A tryptophan on a β-strand is the landmark of this site on the cell division inhibitor SulA from Alkalimonas. Around it lie strand leucines and an isoleucine, short helical stretches, and positively charged side chains. The binder is an antibody Fv, numbered sequentially along each chain rather than by an antibody scheme. Every structure and every effect on binding described here comes from computation, not experiment.

Target sequence: MSSPQSRKQTSMNISNQPGLHYCLPSAEQQESRYLHELLQQQQHAKGWTLILAPETTSLKVLADMEVFQQSRTLLIHRKQIQDLAGTLKKAILAGTCSCIINFAELTDLQQTHELSLLAESCGCAVYCFTTNTSWCH

Starting Fv: VH: EVQLVESGGGLVKPGGSLKLSCAASGFTNSNSLMSWVRQTPEKRLEWVAMIFFWSLLTYYPDSVKGRFTISRDNAKNTLYLQMSSLRSEDTAMYYCAREGNGGELDYWGQGTLVTVSA VL: DIQMTQSPASQSASLGESVTITCLASQTGPNSAAWYQQKPGKSPQLLIYAIDDLADGVPSRFSGSGSGTKFSFKISSLQAEDFVSYYCQQWQQTYLTFGGGTKLEIK

Folding the sequences together gives this model.
Amino acid sequence: MSSPQSRKQTSMNISNQPGLHYCLPSAEQQESRYLHELLQQQQHAKGWTLILAPETTSLKVLADMEVFQQSRTLLIHRKQIQDLAGTLKKAILAGTCSCIINFAELTDLQQTHELSLLAESCGCAVYCFTTNTSWCH
Amino acid sequence: EVQLVESGGGLVKPGGSLKLSCAASGFTNSNSLMSWVRQTPEKRLEWVAMIFFWSLLTYYPDSVKGRFTISRDNAKNTLYLQMSSLRSEDTAMYYCAREGNGGELDYWGQGTLVTVSA
Amino acid sequence: DIQMTQSPASQSASLGESVTITCLASQTGPNSAAWYQQKPGKSPQLLIYAIDDLADGVPSRFSGSGSGTKFSFKISSLQAEDFVSYYCQQWQQTYLTFGGGTKLEIK
Repeated sequence: MSSPQSRKQTSMNISNQPGLHYCLPSAEQQESRYLHELLQQQQHAKGWTLILAPETTSLKVLADMEVFQQSRTLLIHRKQIQDLAGTLKKAILAGTCSCIINFAELTDLQQTHELSLLAESCGCAVYCFTTNTSWCH
Repeated sequence: EVQLVESGGGLVKPGGSLKLSCAASGFTNSNSLMSWVRQTPEKRLEWVAMIFFWSLLTYYPDSVKGRFTISRDNAKNTLYLQMSSLRSEDTAMYYCAREGNGGELDYWGQGTLVTVSA
Repeated sequence: DIQMTQSPASQSASLGESVTITCLASQTGPNSAAWYQQKPGKSPQLLIYAIDDLADGVPSRFSGSGSGTKFSFKISSLQAEDFVSYYCQQWQQTYLTFGGGTKLEIK
């Protein structure tokens, strides 16, 4: 959903409302700008930012960001996740994270809807990315 | 009210093993990041282990990695520190602590003393 | 790795005075710091988190400030119970790092 002031394709307003948010990166540079803006917003937050299942390319992009080095982040690698939906549910319910950046694909529509409702009720913003492909709702 | 109570400290010879316990009450520890922190005889505070919520991950500094293992039993709401290959420099008061949302340790137990001496 | 250099290691002061304790990080890291009080024979207790937020029940004479690599902790109008030890702490990813401590002694 674009804002009325989004006249440039590279300018994005990132909502901080609780719930699931889908990121539609069309290129690695757009993913980088999105991640930078997200982390910039979190610098004043009191909770943790959880990064879930990043790909190697996304890790390299993050490692070069000064704002990432200055952010309070917890990181779970893809190989450490056996149940993505269960891991997300536990993270949302724990109340430790104000922001979750999820690189893993949620393929079950009902499960995704339930997670969205849970994130809203717990005050958690979850941002879903894919590996260099457009996300589908 | 949040309470953390450590136990299992004692005197042990170098090369020995010891298992510390931390009974949690007033919160569900599986929903929290939990840490073990030790205080040396010189009064320095040293972090030695952390466990993620729901035991998703554990982390250790290099000084104890491979020798110490943090774990928890969710049914008993209890945190553990298994220590092996103990050295004289591991002599310390061992505290368990809960991590808050900003990385601070908002609740500490009373500590349990571990003495490693020949 | 970030090293935290806390100074002074020891400080003498009189009742009613103000003191400032500093922690210096060896490099720029997370813009966050915590401060603990430890009474003799007791565990550390959180006083300040997130640089300048007071923990519940902590008197307003305690305050924190700082950014970047330098963080400060101040006690205004020292009271008798304040002559104990203090530690700073910072978080870097998965590691917690503590300063070396400051023992505050009454003149």

At the start, light-chain Trp91 rests against the target's Trp48, which also shares a backbone hydrogen bond with heavy-chain Asn101. Heavy-chain Leu33, Phe52, Phe53, Trp54 and Leu57 cover a largely nonpolar surface, while light-chain Asp53 forms a salt bridge with target Lys46. Each round is compared with the parent sequence, the best design up to that point.

## Round 1: heavy-chain 103

Mutating heavy-chain Gly103 to Val is predicted to weaken binding. The glycine, in CDR-H3, only grazes target Trp48, and the variant cannot be placed reliably on the target. A β-branched residue may suit this loop's shape poorly. The parent sequence stays.

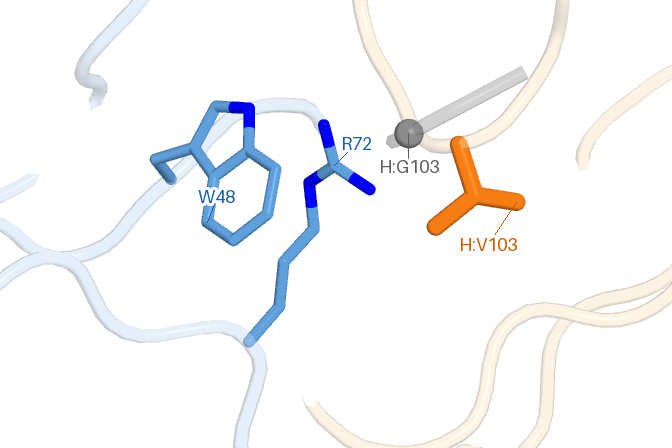
Heavy-chain Gly103 to Val near target Trp48 and Arg72, with the old side chain gray, the new one orange and target residues blue. Dashes in these pictures mark polar contacts in a single prediction; the text counts only contacts that most of the models share.

## Round 2: heavy-chain 33

Heavy-chain Leu33 to Asn is predicted to be deleterious and is dropped. This CDR-H1 leucine lies against target Leu74 and Thr96, whereas asparagine leaves the binding arrangement uncertain. A polar amide is probably a poor substitute for hydrocarbon here.

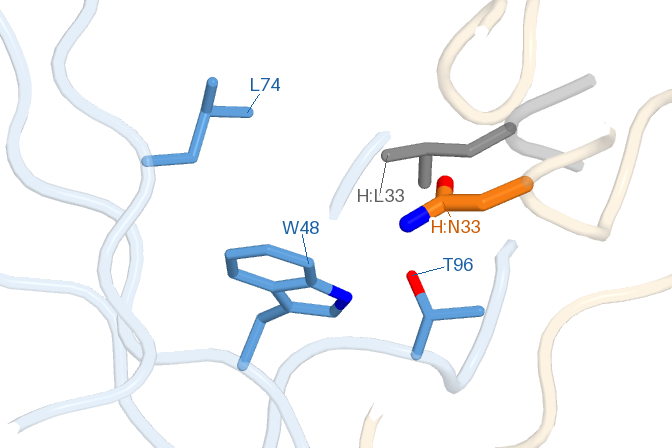
Heavy-chain Leu33 to Asn, with target Trp48, Leu74 and Thr96.

## Round 3: heavy-chain 59

Heavy-chain Tyr59 to Val is predicted to be neutral and is not kept. The CDR-H2 tyrosine's faint contact with target Leu75 disappears. Meanwhile, heavy-chain Leu56 meets target Thr87 and light-chain Thr94 meets target Leu74, which may offset that small loss.

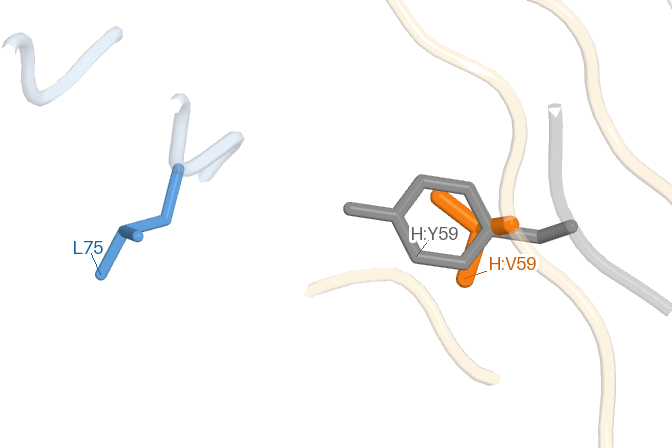
Heavy-chain Tyr59 to Val beside target Leu75.

## Round 4: heavy-chain 57

For heavy-chain Leu57 to Ala, predicted binding is essentially unchanged. Leucine sits against target Ile76 and Gln80, which alanine scarcely reaches. Its CDR-H2 neighbor Leu56 picks up target Ile76 and Thr87, apparently compensating. The parent sequence is retained.

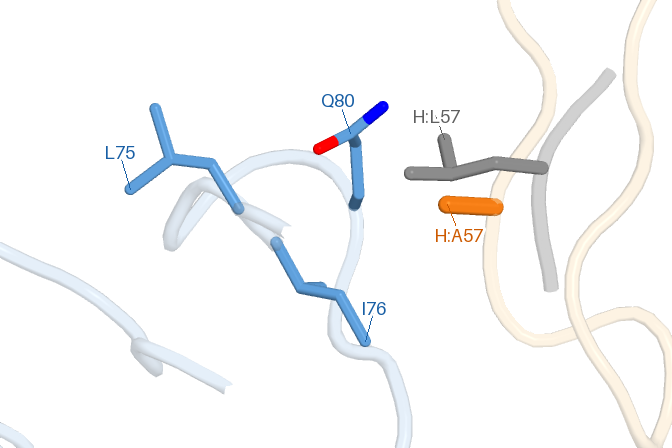
Heavy-chain Leu57 to Ala, with target Leu75, Ile76 and Gln80.

## Round 5: heavy-chain 33

Heavy-chain Leu33 to Glu is predicted to diminish binding sharply. No dependable complex emerges once the leucine against target Leu74 and Thr96 is gone. Burying a carboxylate is likely to cost even more than burying the amide of round 2. The mutation is discarded.

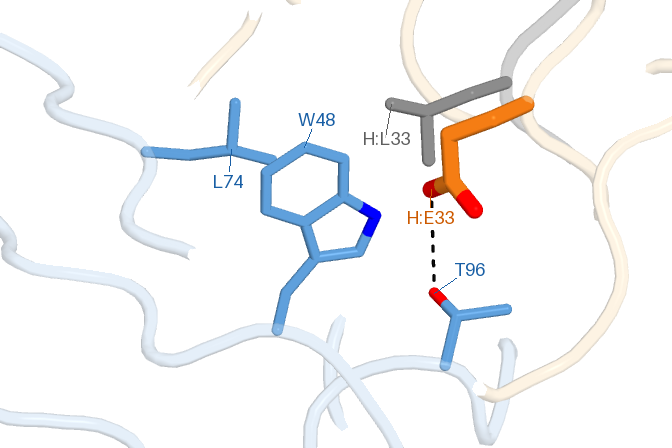
Heavy-chain Leu33 to Glu, with target Trp48, Leu74 and Thr96.

## Round 6: heavy-chain 53, 57 and 103

Together, heavy-chain Phe53 to Val, Leu57 to Ala and Gly103 to Pro are predicted to boost binding greatly. Phe53 in CDR-H2 spans target Ala91, Ala94, Thr96 and Cys97, of which valine keeps only Ala94. Ala57 retains target Ile76 but gives up Gln80. Pro103 nestles against target Trp48 and Arg72, where glycine only brushed the tryptophan. Elsewhere in the heavy chain, Met50 gains target Trp48, Phe52 gains Ala91 and Leu56 gains Thr87.

Smaller side chains may let CDR-H2 settle closer, and proline, unlike the valine of round 1, may fix CDR-H3 in a suitable bend. Ala57 alone was neutral and the other two are untested singly, so the credit is shared. All three enter the parent sequence.

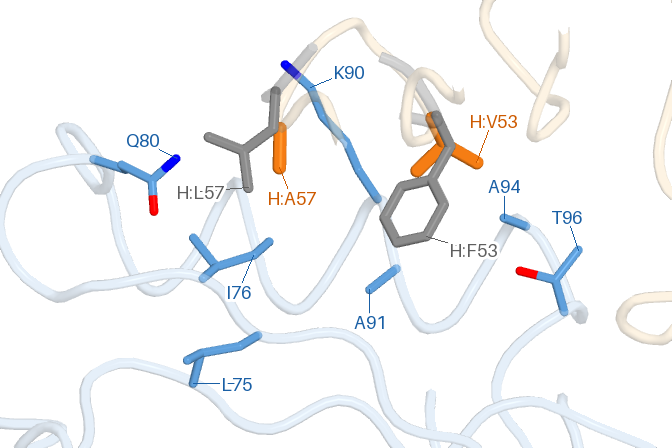
Heavy-chain Phe53 to Val and Leu57 to Ala, with target Leu75, Ile76, Gln80, Lys90, Ala91, Ala94 and Thr96.

## Round 7: heavy-chain 59 and 100, light-chain 30

Combining heavy-chain Tyr59 to Thr, heavy-chain Gly100 to Tyr and light-chain Pro30 to Leu is computed to be highly unfavorable. In the current parent sequence, Tyr59 contacts target Leu74 and hydrogen-bonds to the Leu75 backbone. Gly100 in CDR-H3 skims target Thr96, and Pro30 in CDR-L1 lies along target Gln70, Ser71 and Arg72.

The variant has no trustworthy placement. Lost tyrosine contacts, crowding at the glycine or a looser CDR-L1 could each be responsible. None of the mutations is kept.

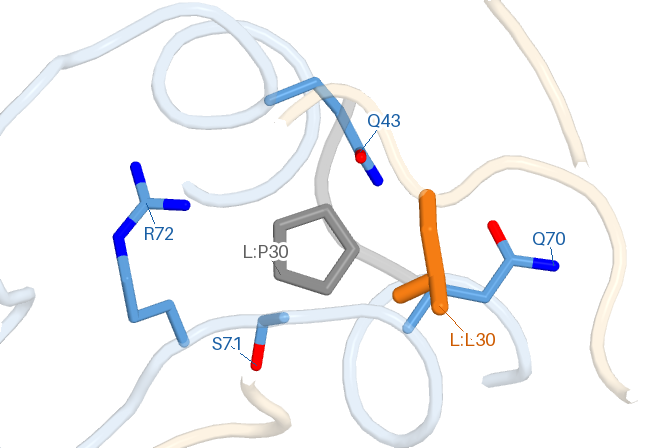
Light-chain Pro30 to Leu, with the variant overlaid on the parent sequence's pose near target Gln43, Gln70, Ser71 and Arg72.

## Round 8: heavy-chain 33, light-chain 32 and 96

The predicted effect of heavy-chain Leu33 to Glu with light-chain Ser32 to Asn and Leu96 to Phe is negative. Leu33 now touches target Trp48 and Thr96; glutamate keeps Thr96 and hydrogen-bonds to it but loses the tryptophan. Asn32 in CDR-L1 grazes target Arg72, as serine did, and also Ala45. Phe96 in CDR-L3 preserves leucine's contact with target Trp48. Light-chain Asn31 loses its backbone hydrogen bond with target Gln43.

Round 5 makes the glutamate a likely culprit, though the other mutations may contribute. The set is rejected.

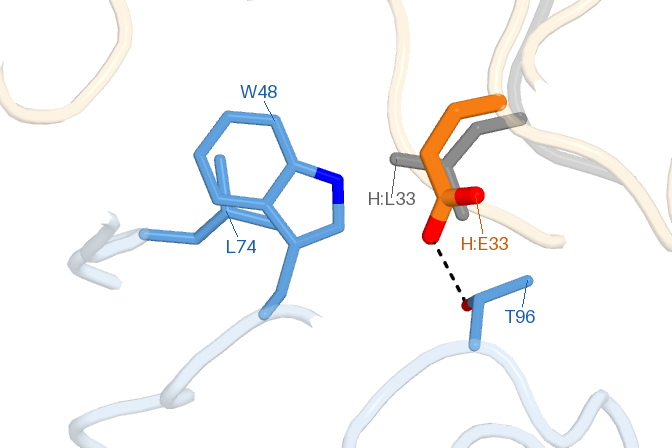
Heavy-chain Leu33 to Glu, with target Trp48, Leu74 and Thr96.

## Round 9: heavy-chain 103

Heavy-chain Pro103 to Glu is predicted to diminish binding. Glutamate stays against target Arg72 and forms a salt bridge with it, but leaves Trp48. Contacts also vanish between heavy-chain Met50 and target Trp48, heavy-chain Phe52 and target Ala91, and light-chain Pro30 and target Ser71. The charge pair seems not to repay the loss of proline's shape and fit, so proline stays.

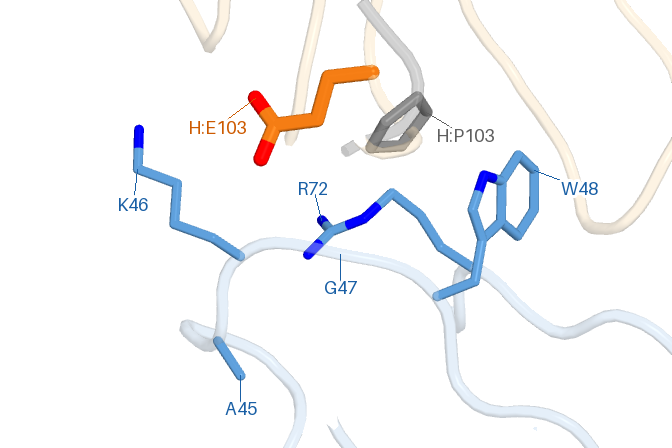
Heavy-chain Pro103 to Glu, with target Ala45, Lys46, Gly47, Trp48 and Arg72.

## Round 10: heavy-chain 102

Heavy-chain Gly102 to Pro is predicted to strengthen binding and joins the parent sequence. Glycine lightly touches target Lys46, Gly47 and Trp48, while proline has no consistent partner. Light-chain Asn31 also loses its hydrogen bond to target His44, and light-chain Leu96 parts from Trp48. The contacts do not explain the gain; adjacent prolines may stiffen CDR-H3 usefully.

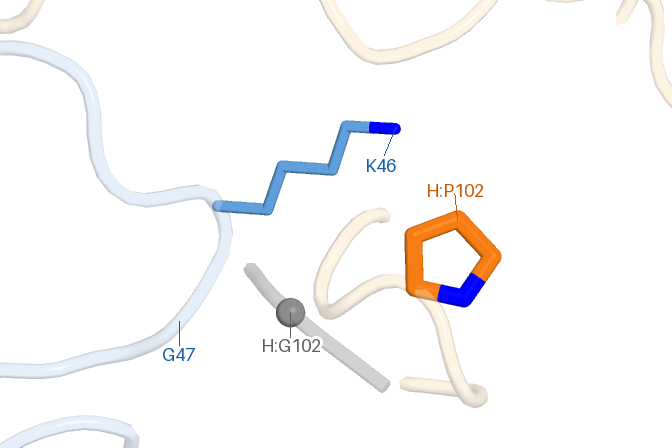
Heavy-chain Gly102 to Pro beside target Lys46 and Gly47.

## Round 11: light-chain 92

Light-chain Gln92 to Arg leaves predicted binding about the same and is not adopted. Both side chains only skirt target Gln69 and Ser71, so the added charge at this CDR-L3 position probably remains in solvent.

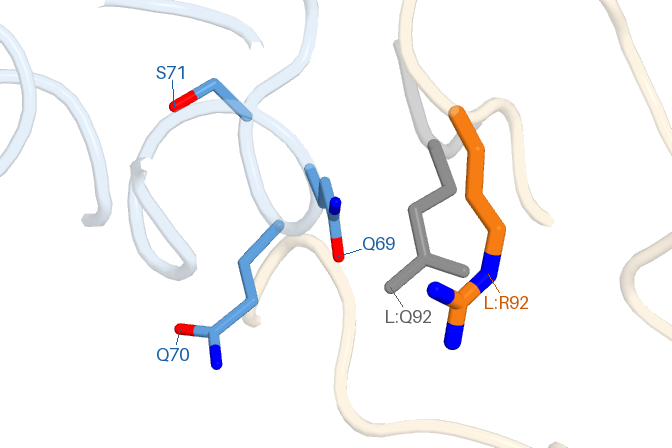
Light-chain Gln92 to Arg, with target Gln69, Gln70 and Ser71.

## Round 12: heavy-chain 99

Heavy-chain Glu99 to Leu is predicted to be neutral. The CDR-H3 glutamate hydrogen-bonds to target Trp48, whereas leucine makes no lasting target contact. Heavy-chain Leu33 gains target Leu74, perhaps balancing the loss. Glutamate remains.

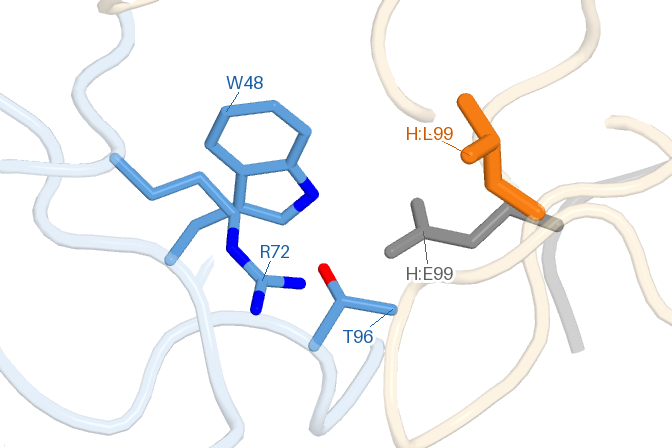
Heavy-chain Glu99 to Leu, with target Trp48, Arg72 and Thr96.

## Round 13: light-chain 91

Light-chain Trp91 to Leu has little predicted effect on binding. Either residue at this CDR-L3 position rests against target Trp48 and Arg72, and light-chain Gln92 moves closer to target Gln69. Nonpolar coverage appears sufficient without an aromatic ring. The parent sequence keeps its tryptophan.

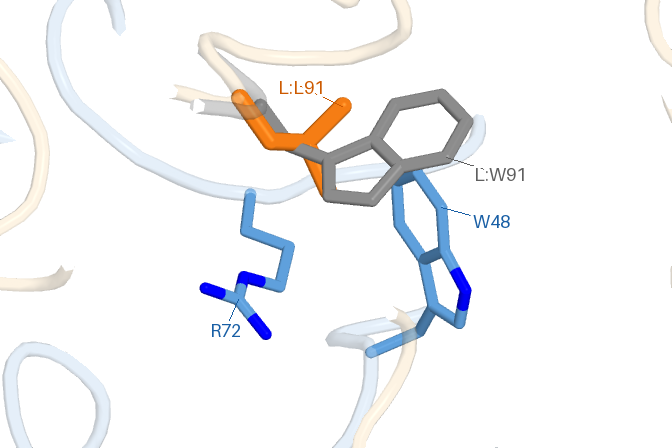
Light-chain Trp91 to Leu beside target Trp48 and Arg72.

## Round 14: heavy-chain 29, light-chain 30 and 93

Heavy-chain Asn29 to Phe, light-chain Pro30 to Thr and light-chain Gln93 to Gly are together predicted to weaken binding severely. Asn29 in CDR-H1 has no regular target contact. Pro30 lines target Gln70, Ser71 and Arg72, and Gln93 in CDR-L3 touches target Phe68 and pairs backbone to backbone with Ser71.

The variant's position on the target is unresolved, and it is set aside. Added flexibility in both light-chain loops could be the cause. Round 7 also replaced Pro30, but neither round isolates it.

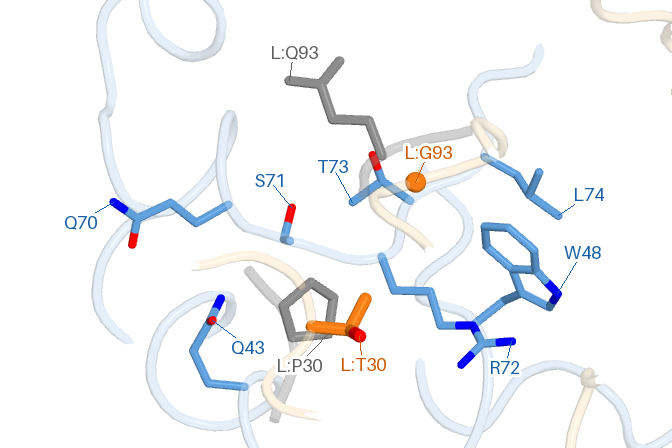
Light-chain Gln93 to Gly and Pro30 to Thr, with the variant overlaid on the parent sequence's pose near target Gln43, Trp48, Gln70, Ser71, Arg72, Thr73 and Leu74.

## Round 15: heavy-chain 55

Heavy-chain Ser55 to Gly is predicted to be beneficial and is carried forward. Neither residue engages the target steadily. However, heavy-chain Val53 now reaches target Lys90, light-chain Asn31 regains its hydrogen bond to target His44, and light-chain Thr94 hydrogen-bonds to the target's Thr73 backbone. The effect looks indirect, with glycine perhaps easing the CDR-H2 turn.

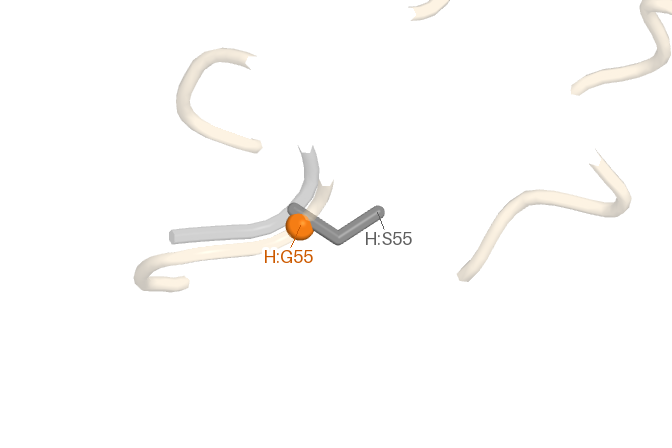
Heavy-chain Ser55 to Gly, with no target residue close enough to be drawn.

## The resulting design

The best design overall comes from round 15 and carries heavy-chain Phe53 to Val, Ser55 to Gly, Leu57 to Ala, Gly102 to Pro and Gly103 to Pro. Its interface is modelled with confidence, and it is predicted to bind far better than the starting Fv.

Final Fv: VH: EVQLVESGGGLVKPGGSLKLSCAASGFTNSNSLMSWVRQTPEKRLEWVAMIFVWGLATYYPDSVKGRFTISRDNAKNTLYLQMSSLRSEDTAMYYCAREGNPPELDYWGQGTLVTVSA VL: DIQMTQSPASQSASLGESVTITCLASQTGPNSAAWYQQKPGKSPQLLIYAIDDLADGVPSRFSGSGSGTKFSFKISSLQAEDFVSYYCQQWQQTYLTFGGGTKLEIK

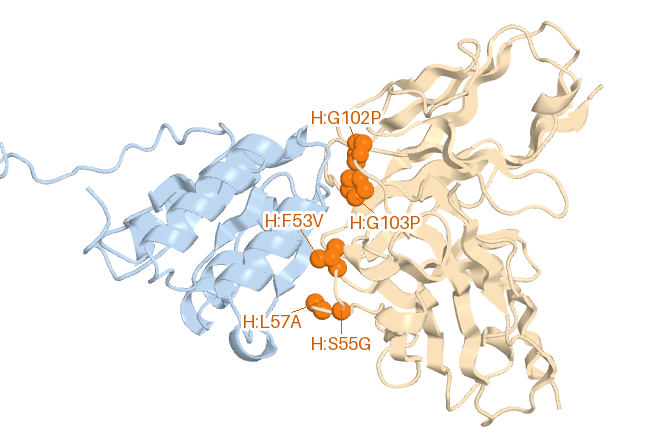
The final complex, with the target pale blue, the binder pale orange and side chains that differ from the start as orange spheres.

## What this target wants

The predictions favor a nonpolar surround for target Trp48, supplied by heavy-chain Leu33, Met50 and Pro103 and by light-chain Trp91, where leucine does about as well. They also favor prolines at heavy-chain 102 and 103 and glycine at 55, probably in part for loop shape.

In CDR-H2, Phe52 covers target Leu50, Leu74, Ile76, Ala91 and Cys97, while Trp54 and Leu56 meet target Lys90. Small side chains at heavy-chain 53 and 57 suit this arrangement in combination with Pro103. Along the target's strand, heavy-chain Tyr59 and light-chain Gln93 and Thr94 make backbone hydrogen bonds. Light-chain Pro30 lies against target Ser71 and Arg72, and light-chain Asp53 pairs with target Lys46. These contacts seem worth preserving, though most are untested singly.

The predictions disfavor asparagine or glutamate at heavy-chain 33, valine or glutamate at heavy-chain 103, and both combinations that replace light-chain Pro30. At this site, they do not reward trading a close nonpolar fit for a new hydrogen bond or salt bridge.